Mutating a minibinder against the proteasome lid subunit RPN8/RPN11

The target, RPN8/RPN11 from Bacillaceae (possibly one domain of it): MAPAMGANGINDSLKNEAPPKDYKIKRDIYERIIAYCEKALPNEACGLLSEVGSVGSSIWPIKNESLNRNRFFMSVDAIKRAFYKMEEKGEHLSAIFHSHPSTPPIPSSYDIKNNPYRSLAYIIVSFYKGKADMACFKMDGKTIAPMKIIIIDD

The starting binder, 67 residues in three helices: NEERARRIAYLVLIALRLLYRRSRRRGRMSRSRIEELFDRALEIAERYADSPDFERVYRLLDRLASQ

Modelled complex:
Amino acid sequence: MAPAMGANGINDSLKNEAPPKDYKIKRDIYERIIAYCEKALPNEACGLLSEVGSVGSSIWPIKNESLNRNRFFMSVDAIKRAFYKMEEKGEHLSAIFHSHPSTPPIPSSYDIKNNPYRSLAYIIVSFYKGKADMACFKMDGKTIAPMKIIIIDD
Amino acid sequence: NEERARRIAYLVLIALRLLYRRSRRRGRMSRSRIEELFDRALEIAERYADSPDFERVYRLLDRLASQ
Repeated sequence: MAPAMGANGINDSLKNEAPPKDYKIKRDIYERIIAYCEKALPNEACGLLSEVGSVGSSIWPIKNESLNRNRFFMSVDAIKRAFYKMEEKGEHLSAIFHSHPSTPPIPSSYDIKNNPYRSLAYIIVSFYKGKADMACFKMDGKTIAPMKIIIIDD
Repeated sequence: NEERARRIAYLVLIALRLLYRRSRRRGRMSRSRIEELFDRALEIAERYADSPDFERVYRLLDRLASQ
């Protein structure tokens, strides 16, 4: 009776804004993310993705400004420039990505704690044991859930 | 410092996503409209960068985007 208004109303609003359970991406973009991240080794790479019709369709590499090798940071100016280019192509921001040069594609506790990625898919590219791998996640508050990556062939 | 700058950049990304989704009409946004959206996003991000409650910040951004 009483808890219905206070406790669950926020969760219902957030569920109505919940992203889909999967992230669709064009094959060539999937491959370009990996190639970009591989070229940056041993450093972490990062950037943004944009979509058309719910399919990740463009990569926007962004310089990693972090002084910490185990972290990434994108400048606000670089984000702004990417946003201009997305709009020129008629595409919409859909994901943030970064790489783990030597750890599995699993969000660290720092990633979870400091980056509530509601509304954006969160992609990690890994080169753990020399094998390229990619995982995608959504975070809802402090809860993390994997998202399936669906590669779309042209 | 780097931690605060990181939070600002992240909040800008979230704000732009939310503001864009709320104003999603057919047609290309003008450069001046993009600048306006970016400036609003940055203002929100800087104001709330030190907030420990991202859920409240998200709700504030969502409400502002609906105006």

The target's site includes a helix bearing Val76, Ile79, Lys80, Phe83, Tyr84 and Glu87, strand residues Leu48 and Leu93, and loops around Phe73 and Tyr117. Every structure and outcome here is computed, and nothing is measured. Each step mutates the template, the best design so far.

1. Problem: Say whether I14L raises predicted binding. Solution: It doesn't; binding is about flat, and the template stays. In binder helix 1, Ile14 rests on target Leu120, whereas leucine only grazes target Tyr117 and Ser119. That packing appears dispensable.

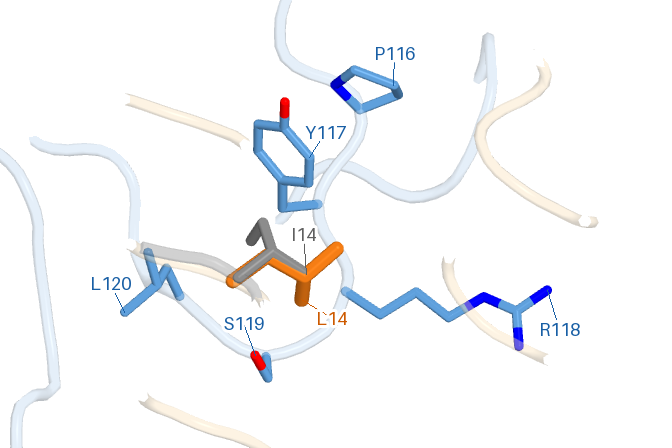
I14L near target Tyr117, Ser119 and Leu120, with the old side chain gray, the new one orange and target residues blue. Dashes in these pictures mark polar contacts in a single prediction; only those that persist from model to model count as bonds in the text.

2. Problem: In the computational model, does A9Y+R28M tighten or loosen the complex? Solution: It loosens it greatly and is dropped. In helix 1, tyrosine replaces a small alanine, packing against target Phe73 and Ile79 and hydrogen-bonding to Tyr117. Binder loop residue 28 trades a hydrogen bond to the target's Glu88 backbone for contact with Glu87. The binder shifts and loses its salt bridge to target Arg71, perhaps displaced by the ring, though neither mutation is isolated.

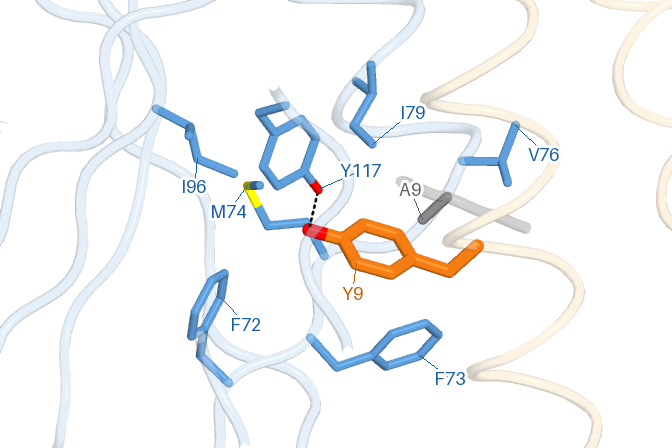
A9Y among target Phe73, Ile79 and Tyr117.

3. Problem: Is L42F predicted to improve or spoil binding? Solution: It spoils it, so leucine stays. Either side chain in helix 2 touches target Val76, but binder Glu3 loses its bonds to target Arg71 and Tyr110. The extra bulk may disturb the fit farther away.

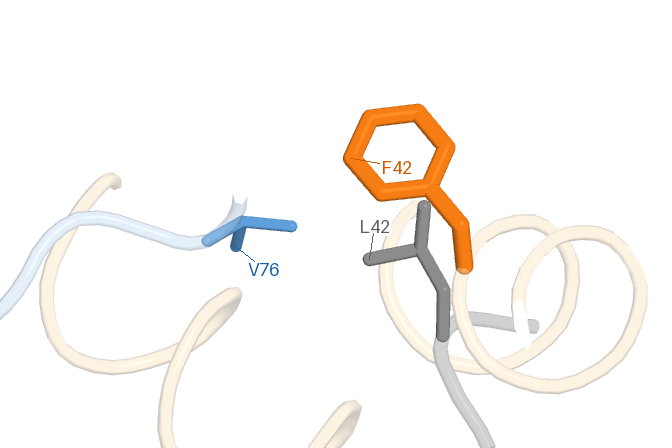
L42F beside target Val76.

4. Problem: Say whether L16T+R17E raises predicted binding. Solution: It does, and this becomes the template. In helix 1, Thr16 keeps leucine's contact with target Phe83. Glu17 still touches target Leu93 but gives up arginine's hydrogen bonds to the Leu93 and Ser119 backbones. Binder Met29 and Phe38 gain contacts with target Glu87 and Ile79, respectively. Shorter side chains may let the binder settle better, but the credit cannot be divided.

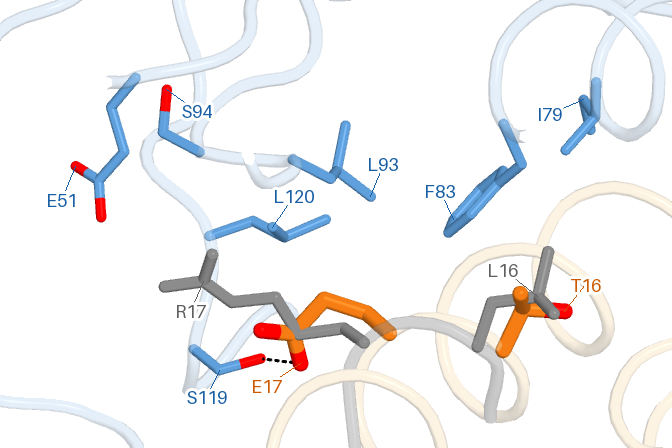
L16T+R17E near target Phe83, Leu93 and Ser119.

5. Problem: Does R6M+Y20K+M29R+F38E tighten or loosen the modelled complex? Solution: It loosens it severely, leaving no reliable placement, and is discarded. In the template, binder Arg6 lies against target Arg71 and Phe73, Tyr20 and Met29 hydrogen-bond to target Glu87, and Phe38 covers target Val76, Ile79 and Lys80. Replacing two interface rings with charges plausibly outweighs any relief of repulsion between the arginines.

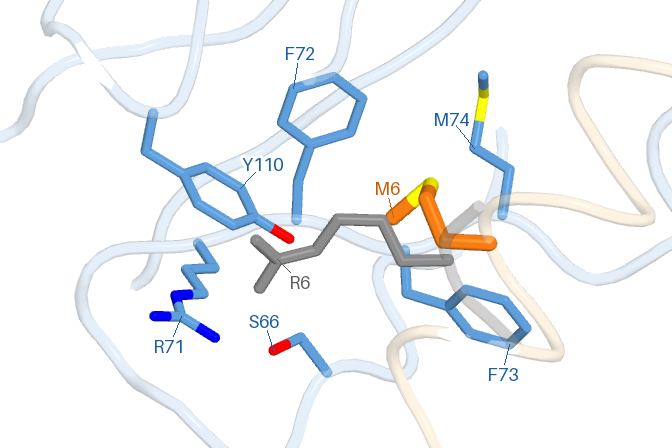
R6M near target Arg71 and Phe73.

6. Problem: Should we expect A9R to improve or spoil binding? Solution: It is predicted to spoil it, so the template stands. Binder Ala9 lightly brushes target Met74, Val76 and Ile79. Arginine reaches target Phe73, but the binder moves and its Glu2 lets go of target Ser66 and Leu67. The space seems too tight for a long side chain.

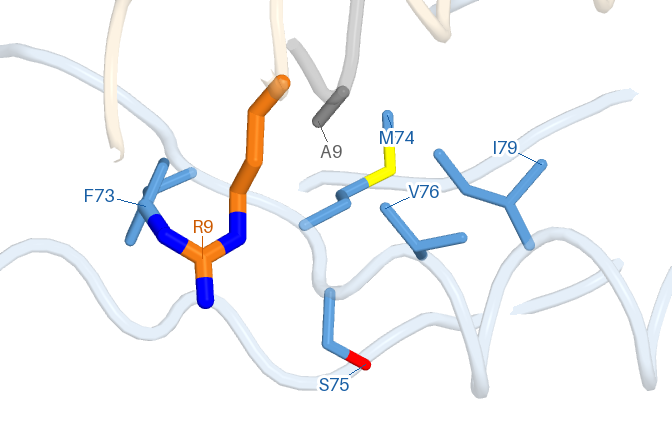
A9R near target Phe73, Met74 and Val76.

7. Problem: Say whether L13A+R28Y+F38L+E55K raises predicted binding. Solution: It doesn't; it lowers it sharply, with no dependable pose, and is set aside. Binder Leu13 normally fills a hydrophobic patch including target Leu48, Ile79 and Phe83, with binder Phe38 alongside. Shrinking both probably leaves gaps. In helix 3, lysine also replaces the salt-bridge partner of target Arg118, while binder Arg28 has little contact to lose. No single cause is established.

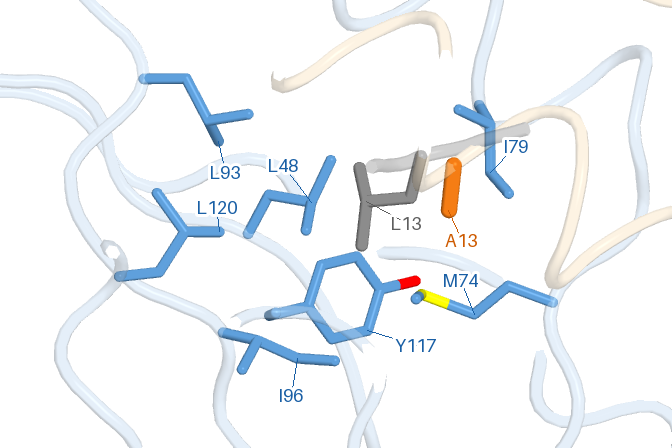
L13A among target Leu48, Ile79 and Leu93.

8. Problem: In the model, does M29K tighten or loosen the complex? Solution: Neither; it is essentially unchanged, and methionine stays. This binder loop residue exchanges a backbone hydrogen bond to target Glu87 for packing against it. Lysine forms no salt bridge despite the neighbouring acid.

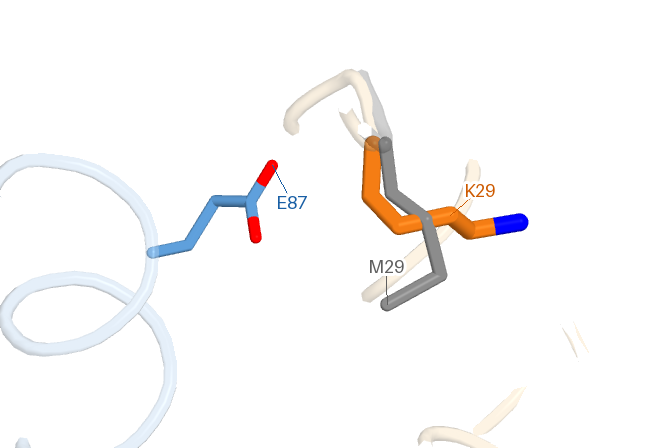
M29K beside target Glu87.

9. Problem: Does E2D+A9I improve or spoil predicted binding? Solution: It spoils it and is not kept. At the start of helix 1, Glu2 hydrogen-bonds to target Ser66 and the Leu67 backbone; the shorter aspartate holds nothing consistently. Binder Ile9 only skims target Phe72, and the pose changes. Lost reach, added bulk or both could be responsible.

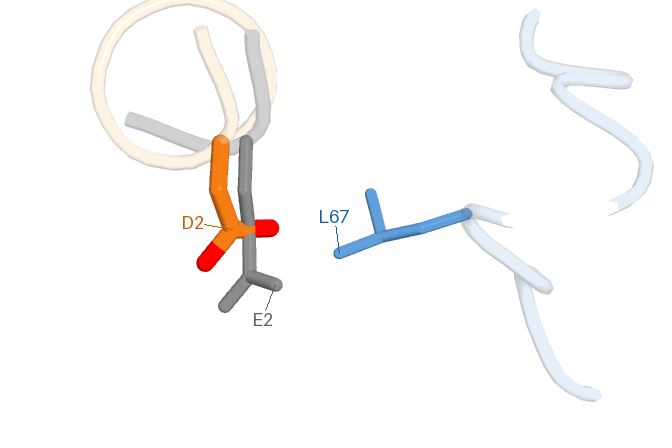
E2D near target Leu67, with the old binder laid onto the new pose.

10. Problem: Say whether T16G raises predicted binding. Solution: It does, giving a new template. Binder Thr16 touches target Phe83, while glycine makes no lasting contact, and binder Tyr20 stops packing against target Glu87. These losses don't explain the gain. Glycine usually destabilizes helices, but here it may make room for Phe83.

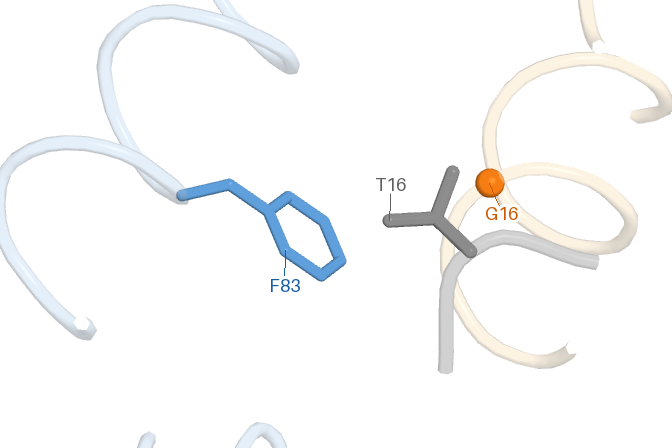
T16G beside target Phe83.

11. Problem: Does E3L+R24E+R28Q+R31E tighten or loosen the computed complex? Solution: It loosens it drastically, with no trustworthy pose, and is rejected. In and around the binder's first loop, Arg24 and Arg28 form salt bridges with target Glu87, and Arg31 with Glu88. Removing these and introducing acids likely turns attraction into repulsion. Binder Leu3 also cannot reproduce glutamate's bonds to target Arg71 and Tyr110.

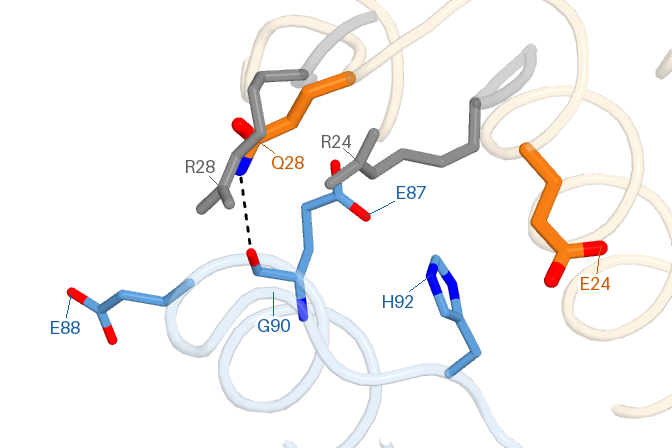
R24E+R28Q near target Glu87 and Glu88.

12. Problem: Is A9E+Y10Q+V12E+Y58R expected to improve or spoil binding? Solution: It spoils it badly in the model, which cannot place the binder reliably, so the template remains. Binder Ala9 and Val12 face target Val76, a nonpolar surface that probably suits acids poorly. Binder Tyr10 and Tyr58, resting on target Phe72 and Arg118, also go, and Arg58 could repel the latter. The individual effects are unresolved.

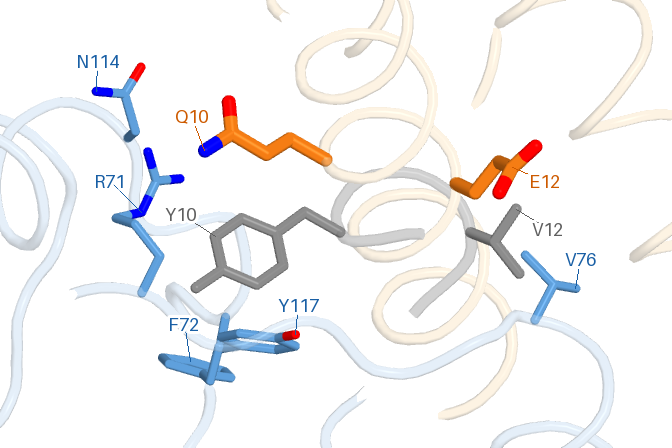
Y10Q+V12E near target Phe72, Val76 and Asn114.

13. Problem: Say whether L13E+F38V raises predicted binding. Solution: It doesn't; binding falls steeply, no convincing pose emerges, and the pair is dropped. Binder Leu13 and Phe38 both press on target Ile79 and Phe83. Glutamate would bury a charge there, and valine would cover less surface. As in step 7, the two positions change together, so either could account for the loss.

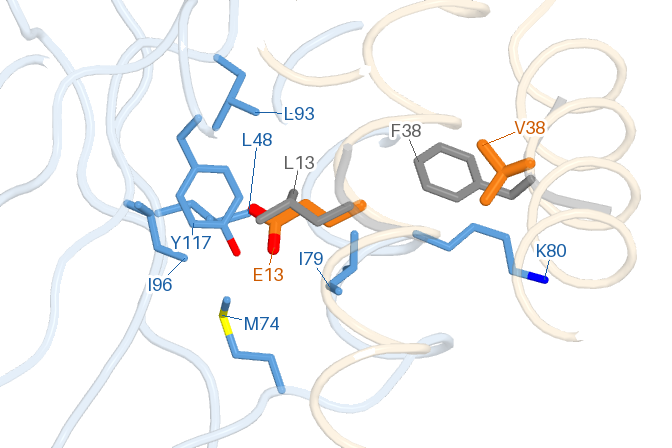
L13E+F38V near target Leu48, Ile79 and Lys80, with the variant laid onto the earlier pose.

14. Problem: In the model, does R7K+Y10Q+E35D+P52D tighten or loosen the complex? Solution: It tightens it and becomes the template. Binder residue 10 trades packing on target Phe72 for a hydrogen bond to the Asn114 backbone. In helix 2, Asp35 keeps glutamate's hydrogen bond to target Tyr84 and forms a salt bridge with Lys80. Binder Glu17 gains a hydrogen bond to target Ser119, while binder positions 7 and 52 make no persistent contact before or after. The new polar pairings may explain the gain, though no mutation is tested alone.

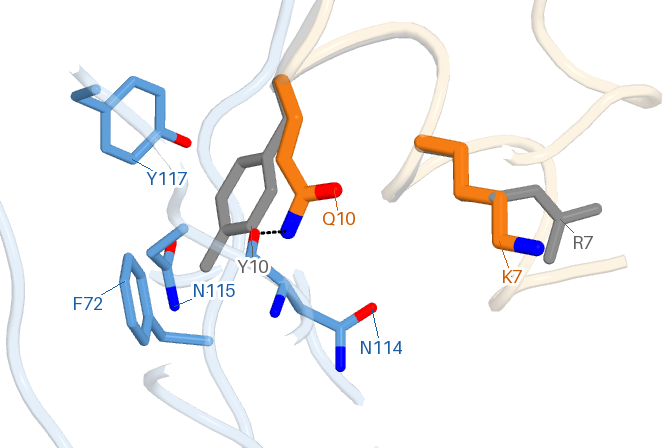
R7K+Y10Q near target Phe72 and Asn114.

15. Problem: Does E2Q+E17L improve or spoil predicted binding? Solution: It spoils it greatly and is left behind. Binder Gln2 still holds the target loop, hydrogen-bonding to the Glu65 and Leu67 backbones, but no longer to Ser66. Binder Leu17 packs on target Leu93 and Leu120 but cannot hydrogen-bond to Ser119. Binder Tyr58 also loses its bonds to the target's Pro116 and Arg118 backbones. Polar anchoring may matter more here than extra nonpolar contact.

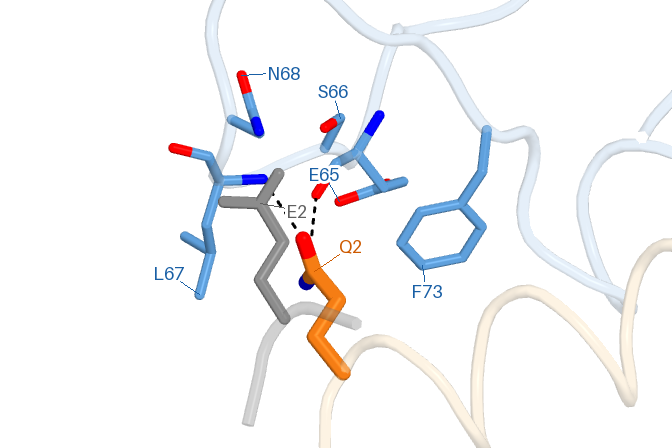
E2Q near target Glu65, Ser66 and Leu67.

16. Problem: Say whether A9R raises predicted binding on the current template. Solution: It doesn't; it lowers it markedly, and alanine stays. Unlike alanine, arginine packs along target Phe73 through Val76 and hydrogen-bonds to the Met74 backbone. Yet binder Glu2 loses target Ser66, as in step 6, and binder Glu17 loses target Phe83. A bulky residue here appears to gain local contacts at its neighbours' expense.

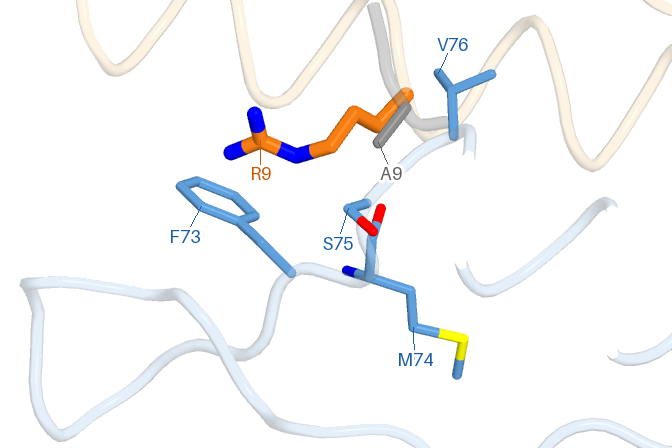
A9R against target Phe73, Met74, Ser75 and Val76.

The best design comes from step 14 and carries R7K+Y10Q+L16G+R17E+E35D+P52D. Its interface is modelled with confidence, and it is predicted to bind far better than the start.

Final sequence: NEERARKIAQLVLIAGELLYRRSRRRGRMSRSRIDELFDRALEIAERYADSDDFERVYRLLDRLASQ

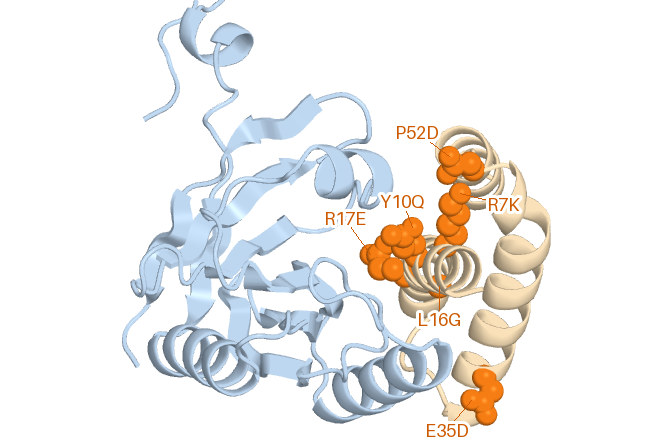
The final complex, with the target pale blue, the binder pale orange and side chains that differ from the start as orange spheres.

For this target, the predictions favor a hydrophobic centre, with binder Leu13 and Phe38 covering target Ile79 and Phe83, flanked by Val12, Tyr20 and Ile34. They favor small residues nearby: alanine at binder position 9 and glycine at 16.

Around that centre they favor matched polar partners, although this evidence comes largely from grouped mutations. Binder Glu2 holds target Ser66 and Leu67, Gln10 reaches Asn114, and Glu17 reaches Ser119. Binder Arg24 pairs with target Glu87, Asp35 with Lys80, and Glu55 with Arg118, whose backbone also bonds to binder Tyr58. Binder positions 14 and 29 tolerate the single mutations tried.

The predictions argue against bulk at binder positions 9 and 42, shrinking or charging the hydrophobic centre, and placing acids opposite target Glu87 and Glu88.